Side-chain changes in an antibody Fv against a Bacteroidota CoA-binding domain-containing protein

Target sequence: MKKTLVLGASENPTRVSYDAVRRLRAKGHEVLAVGLREANIFGVDIQKGQPQIEAVDTITLYLNPERQKEYYDYILGLQPKRIIFNPGTENFELLRMAKEKGIETEIACTLVMLSVGHY

Starting Fv: VH: QVQLVQSGAEVKKPGSSVKVSCKASGYISPLLFINWVRQAPGQGLEYLGIIEIDTGLPNYNEKFKGRVTITADKSTSTAYMELSSLRSEDTAVYYCARQELYYYGSDSGLDVWGQGTMVTVSS VL: DVVMTQSPLSLPVTLGQPASISCRSSQSLLDMQGVNALYWFQQRPGQSPRRLIYQASNRASGVPDRFSGSGSGTDFTLKISRVEAEDVGVYYCMQDLTTTPTFGQGTKLEIK

This is the structural model for those sequences.
Amino acid sequence: MKKTLVLGASENPTRVSYDAVRRLRAKGHEVLAVGLREANIFGVDIQKGQPQIEAVDTITLYLNPERQKEYYDYILGLQPKRIIFNPGTENFELLRMAKEKGIETEIACTLVMLSVGHY
Amino acid sequence: QVQLVQSGAEVKKPGSSVKVSCKASGYISPLLFINWVRQAPGQGLEYLGIIEIDTGLPNYNEKFKGRVTITADKSTSTAYMELSSLRSEDTAVYYCARQELYYYGSDSGLDVWGQGTMVTVSS
Amino acid sequence: DVVMTQSPLSLPVTLGQPASISCRSSQSLLDMQGVNALYWFQQRPGQSPRRLIYQASNRASGVPDRFSGSGSGTDFTLKISRVEAEDVGVYYCMQDLTTTPTFGQGTKLEIK
């Protein structure tokens, strides 16, 4: 069980981040979600802004590098064990900063990792 | 190519219900969504809801929640839209439209449309 | 609900001349992945809608290159560089950023 923040979550069922919340919950992970709009999906509240979250194991990114800039301090301050850069979110600046703080980084698709048991 | 074929026109009385079908044929991806949109005569487009064919999970426009029911039969790649408690203002052409999962590099939106199903509600 | 406002609602154009249709949303359509969730559709008389542009600026397959989309955030434009007789119809913008997609009112393009 890995406590996971989905950063860039969406309530739109056609978005990959929506499916990520669904699948993470179905696999038994505790899920927190942050996005542009407040909603509840699969029993998870999508929150706006930068809410304080304790003991995050994994942050999975569903926002592009430009959007990530305003979240650098937030992401690093949460001190996750791991950050996953999903397709289109690859950001070597943030990846380098995370590695300097001892945070594991993966450039990978969360949905694929969940389906093949590598999450 | 994917084609969406809808059931034929219907004439209904107020207070009754109508069920329109939408069958997808051709190459069908595993993450197929069918949207329902209607158009009253001389009017614009109005969104009703969506279903993921594989899971059968619907989402509705809140305006129609409680009157619209969207279902799917995965084995035939067919979506259904049922509208209950019909009124004269429900007279419209009902369209289904395809969407695939939205991710980076994907072609997205309502890319394939059915031919439309005219539903007439006459008092 | 996101309100989509098109202008003009009626657009008479001379054959071979350019046409431009504006769409404004009540909130930004730019998602966290940097994509504008804005689409343009054409509905010819008596036909189903046909997608022209997806994600604000990408031309759909089979759509002539005289059609182009631009804009970001709340202000979007569909342009036809040289209007042809077959372009007669109603044009709709749509957003699908939120759970409930919404359409503009439509712009009726006519040859004058």

The target was a CoA-binding domain-containing protein from Bacteroidota, and the sequence shown may be a single domain of it. Residues are numbered sequentially along each chain, without an antibody numbering scheme. Antibody residues are marked heavy-chain or light-chain, and all others belong to the target.

The site consisted mostly of loops, with a few helical residues. In the starting design, the heavy chain covered the target from Pro13 to Val16 and reached across to Pro87 and Gly88. CDR-L3 met Glu11, Asn12, Arg15 and Arg37. CDR-L1 lay beside Asn64 and Arg67, with light-chain Met32 nestled among the target's Gly8, Gly35, Leu36, Leu63 and Tyr71.

Every structure and every verdict on binding here came from a computed prediction, not a measurement. Each round made one change to the running best, which at first was the starting design.

Round 1. The light-chain change G34D, in CDR-L1, gave a predicted gain in affinity. Glycine had only grazed the target's Asn64. Aspartate hydrogen-bonded to Asn64 and lay against Arg67, forming a salt bridge with it. Nearby, light-chain Gln33 gained contact with the target's Leu63, while light-chain Leu30 lost its backbone hydrogen bond to Arg67. A short carboxylate can accept a hydrogen bond from an amide while pairing with an arginine, which probably explains why it suited this spot. The change was carried forward.

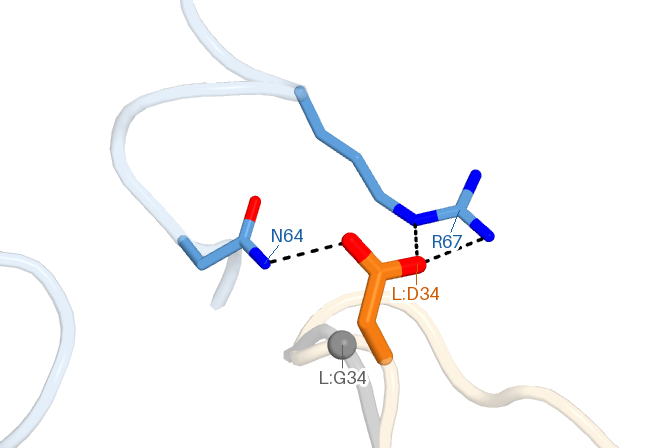
Light-chain G34D with the target's Asn64 and Arg67, showing the old side chain in gray, the new one in orange and target residues in blue. The close-ups each come from a single predicted structure, whose polar contacts are dashed; some don't hold up in repeat predictions, and the text doesn't count them.

Round 2. With heavy-chain F33M, in CDR-H1, the design was predicted to bind more weakly than the running best. Phenylalanine had rested against both Pro13 and Thr14 of the target, whereas methionine kept only Thr14. Heavy-chain Leu101 picked up a contact with the target's Asp19, apparently too little to compensate. Aromatic faces fit well against proline rings, so losing that pairing was the likely cost. Phenylalanine stayed.

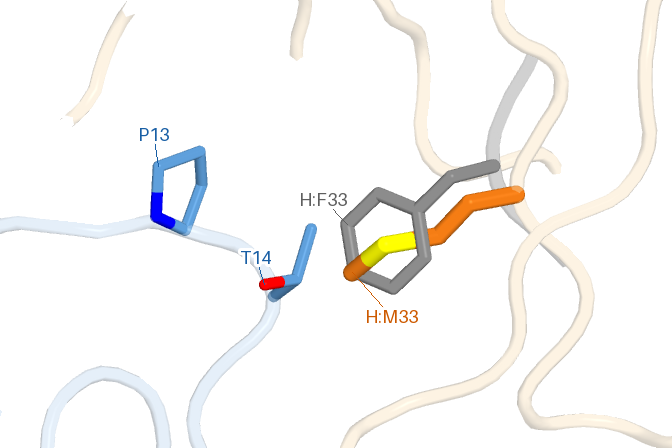
Heavy-chain F33M beside the target's Pro13 and Thr14.

Round 3. Heavy-chain Q99E, in CDR-H3, left predicted affinity about the same. In the running best, glutamine leaned on the target's Thr14, and glutamate kept that contact while adding a hydrogen bond. Elsewhere, light-chain Thr98 gained contact with Arg37 but lost its backbone hydrogen bond to Asn12, and light-chain Gln33 drew away from Leu63. Glutamate and glutamine are both polar and nearly identical in shape, which may be why either served. The change was not kept.

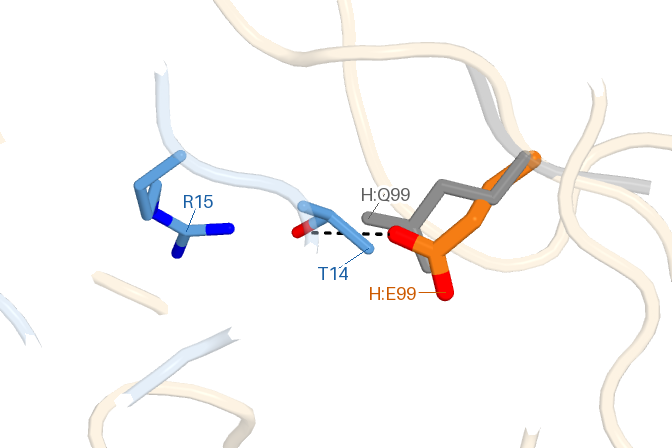
Heavy-chain Q99E with the target's Thr14 and Arg15.

Round 4. Heavy-chain Y104K, also in CDR-H3, made no clear difference to predicted binding. The tyrosine had covered the target's Pro87 and Gly88, while lysine found no lasting partner. Heavy-chain Tyr102 settled against Thr14 but lost a backbone hydrogen bond with Val16, and light-chain Gln33 lost its contact with Leu63. The result suggested that the ring's contact with this target loop contributed little. The running best was unchanged.

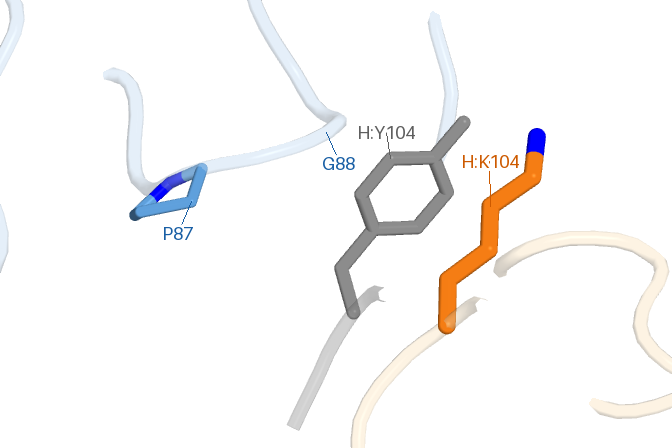
Heavy-chain Y104K with the target's Pro87 and Gly88.

Round 5. Heavy-chain Q99L produced a large predicted loss. Glutamine had sat against the target's Thr14, but with leucine the complex could not be modelled reliably, so there were no new contacts to compare. Since glutamate had been tolerated, a reasonable inference is that this position favors a polar tip over a branched hydrocarbon. Whether that reflects the target surface or the shape of CDR-H3 itself remained unclear. Glutamine was retained.

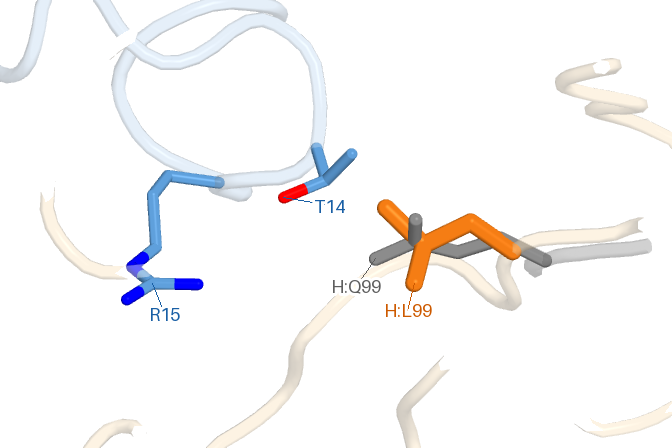
Heavy-chain Q99L with the target's Thr14 and Arg15.

Round 6. Light-chain T99A, in CDR-L3, was expected to enhance affinity. Threonine had hydrogen-bonded to the backbone of the target's Glu11. Alanine simply rested against that residue, and neighboring light-chain Thr98 came into contact with Arg37. A hydroxyl must shed water to bond at an interface, so its net contribution can be small, and the smaller side chain may have let the loop sit more comfortably. The change joined light-chain G34D in the running best.

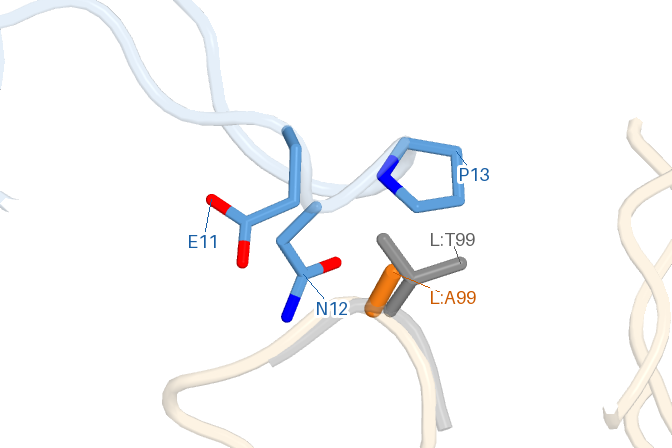
Light-chain T99A beside the target's Glu11, Asn12 and Pro13.

Round 7. Predicted binding held level with heavy-chain L57I, in CDR-H2. Leucine had only brushed the target's Arg22, and isoleucine made similarly faint contact with Arg22 and Phe42. Exchanging one hydrophobic isomer for another at the rim presumably altered little of the buried surface. Leucine remained.

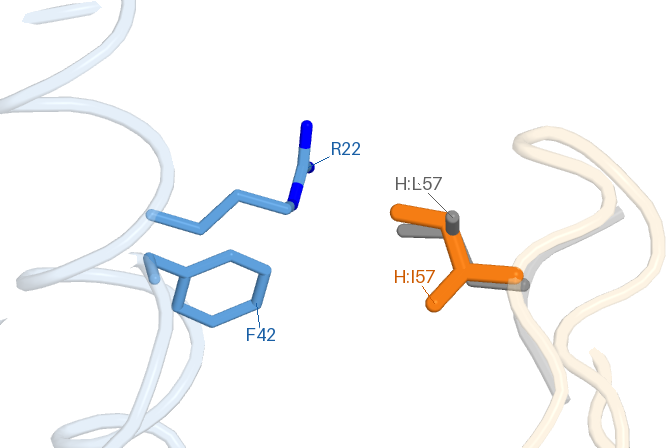
Heavy-chain L57I near the target's Arg22 and Phe42.

Round 8. The heavy-chain Y104G variant was predicted to bind about as tightly as the running best. Removing the side chain gave up the contacts with the target's Pro87 and Gly88. Meanwhile, light-chain Asp96 and the backbone of light-chain Leu97 gained hydrogen bonds to Asn12, and light-chain Thr98 lost contact with Arg37. As with lysine, the ring seemed dispensable, although the shifts elsewhere could have masked a small cost. The change was set aside.

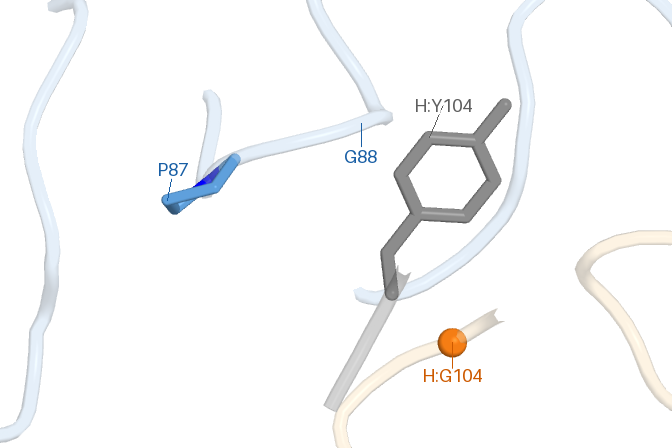
Heavy-chain Y104G with the target's Pro87 and Gly88.

Round 9. With light-chain A37W, in CDR-L1, the design was predicted to bind more tightly. Alanine had scarcely reached the target's Arg15, whereas tryptophan lay against it. Heavy-chain Ile50 also gained contact with Pro13 and light-chain Asp96 added a hydrogen bond to Asn12, although heavy-chain Gln99 lost a hydrogen bond to Thr14 that came and went between designs. An indole offers a broad, electron-rich surface that suits arginine, and it probably filled space that alanine had left open. The change was carried forward.

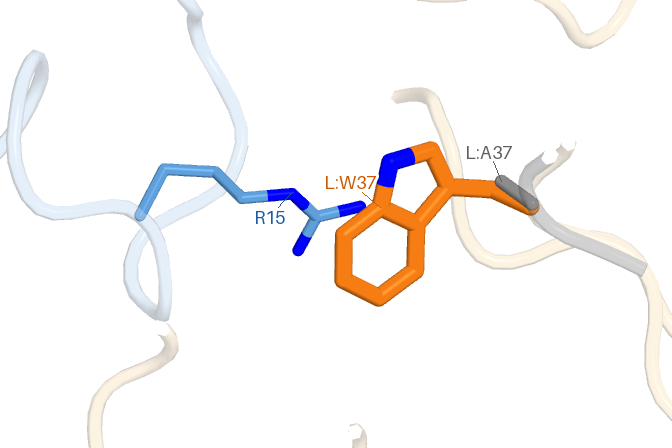
Light-chain A37W beside the target's Arg15.

Round 10. Heavy-chain I50V, in CDR-H2, brought neither a predicted gain nor a predicted loss. Isoleucine had pressed against the target's Pro13, and valine, shorter by one carbon, only skimmed it. That contact therefore seemed minor, perhaps because heavy-chain Phe33 and Asn59 also covered the proline. Isoleucine stayed.

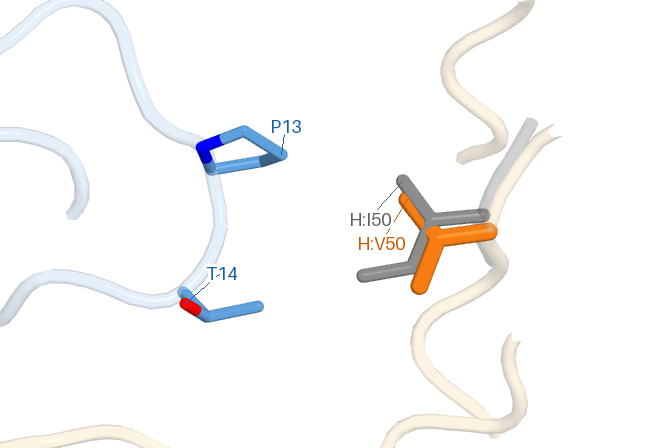
Heavy-chain I50V with the target's Pro13 and Thr14.

Round 11. Light-chain T98K, in CDR-L3, was expected to leave affinity essentially unchanged. Lysine preserved threonine's backbone hydrogen bond to the target's Asn12 and reached Glu11 to form a salt bridge, but it also brought positive charge close to Arg37. Backbone hydrogen bonds appeared from light-chain Ser28 to Arg37 and from light-chain Ala99 to Glu11, while light-chain Asp31 lost its bond to Arg67 and heavy-chain Ile50 slipped off Pro13. Attraction and repulsion may have roughly cancelled on this patch of mixed charge. The change was not kept.

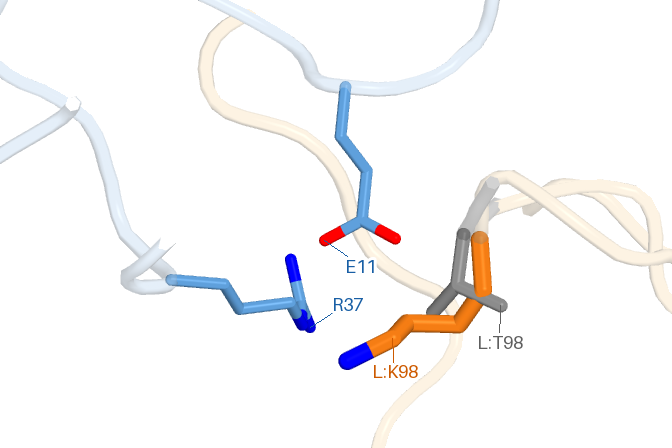
Light-chain T98K with the target's Glu11 and Arg37.

Round 12. Heavy-chain Y104F had no appreciable effect on predicted affinity. Phenylalanine covered the target's Pro87 and Gly88 just as tyrosine had, so the hydroxyl appeared unnecessary. Taken with lysine and glycine, this pointed to a position that tolerates very different side chains. The running best kept tyrosine.

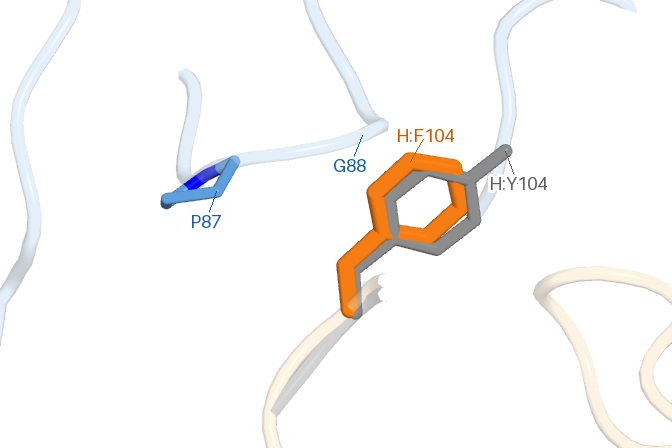
Heavy-chain Y104F with the target's Pro87 and Gly88.

Round 13. Light-chain L30Y, in CDR-L1, was expected to reduce affinity. Both side chains made only glancing contact with the target's Leu36 and Arg67. Elsewhere, heavy-chain Gln99 gained a hydrogen bond to Thr14, and light-chain Gln33 bonded to the backbones of Gly8 and Tyr62. Against that, heavy-chain Ile50 lost contact with Pro13, and hydrogen bonds disappeared from heavy-chain Asn59 to Tyr18 and from the light-chain Asp31 backbone to Arg67. The larger ring may have shifted how the Fv sat, but these contacts did not clearly explain the result. Leucine was retained.

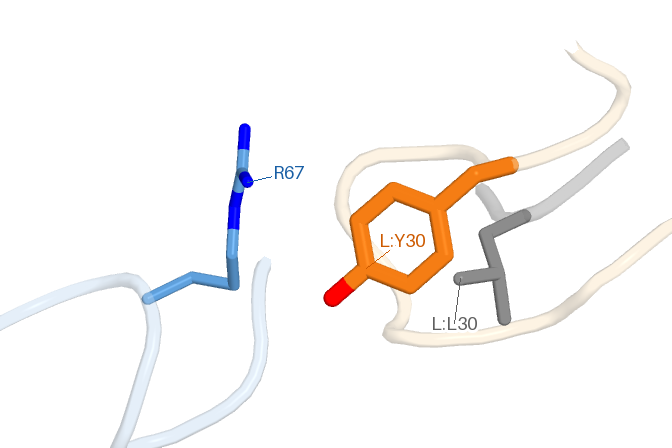
Light-chain L30Y near the target's Arg67.

Round 14. With light-chain T98Y, predicted binding was comparable to that of the running best. Tyrosine kept the backbone hydrogen bond to the target's Asn12 and spread across Glu11 and Arg37. Light-chain Leu97 gained contact with Leu36, while light-chain Asp34 fitted less closely against Arg67. Threonine, lysine and tyrosine all made the same backbone bond and fared alike, suggesting that side-chain identity mattered little here. Threonine stayed.

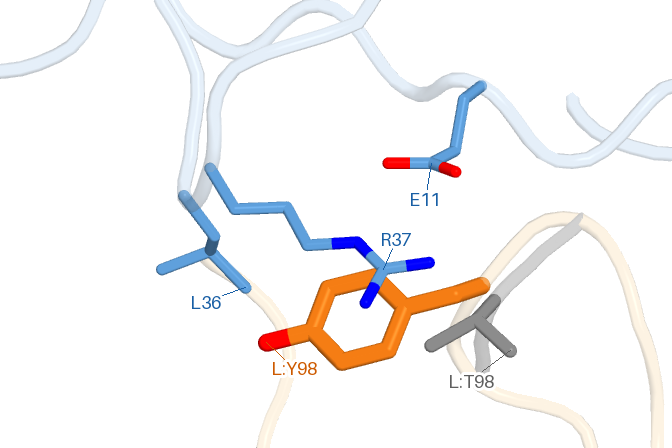
Light-chain T98Y with the target's Glu11, Leu36 and Arg37.

Round 15. Heavy-chain P58L, in CDR-H2, was neutral for predicted affinity. Neither proline nor leucine held a consistent contact with the target. Nearby, heavy-chain Leu57 met Phe42 and heavy-chain Glu52 moved away from the similarly charged Asp19, but heavy-chain Asn59 lost its hydrogen bond to Tyr18. These indirect effects may have offset one another. The change was not adopted.

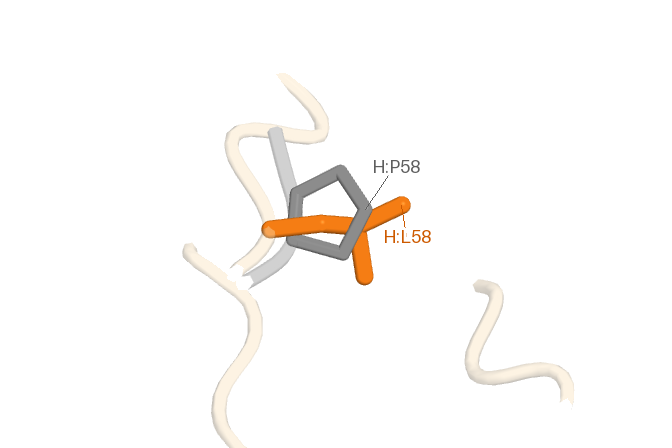
Heavy-chain P58L, with no target residue near enough to be drawn.

The best design overall came from round 9 and carried the light-chain changes G34D, A37W and T99A. It was predicted to bind far more tightly than the starting design, and its interface was modelled with confidence.

Final Fv: VH: QVQLVQSGAEVKKPGSSVKVSCKASGYISPLLFINWVRQAPGQGLEYLGIIEIDTGLPNYNEKFKGRVTITADKSTSTAYMELSSLRSEDTAVYYCARQELYYYGSDSGLDVWGQGTMVTVSS VL: DVVMTQSPLSLPVTLGQPASISCRSSQSLLDMQDVNWLYWFQQRPGQSPRRLIYQASNRASGVPDRFSGSGSGTDFTLKISRVEAEDVGVYYCMQDLTATPTFGQGTKLEIK

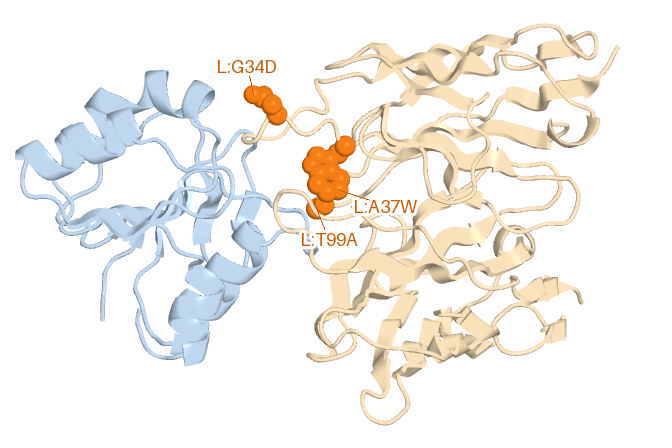
The whole final complex, with the target in pale blue, the Fv in pale orange and the side chains that differ from the start as orange spheres.

Against this target, the predictions favor a light chain that complements Arg15 and Arg67. That means aspartate at light-chain position 34, reaching both Asn64 and Arg67, and a broad aromatic such as tryptophan at light-chain position 37, against Arg15. Beside Glu11, light-chain position 99 favors a small alanine over threonine. Light-chain Met32 in its largely hydrophobic niche and light-chain Asp96 in its salt bridge with Arg15 also appear central to the modelled interface, although neither was varied.

On the heavy chain, the predictions favor an aromatic ring at position 33, over the target's Pro13 and Thr14, and a polar glutamine or glutamate at position 99, beside Thr14. Heavy-chain positions 50, 57, 58 and 104 and light-chain position 98 tolerated the changes tried, with no predicted gain. The choices to avoid are methionine at heavy-chain position 33, tyrosine at light-chain position 30 and, above all, leucine at heavy-chain position 99.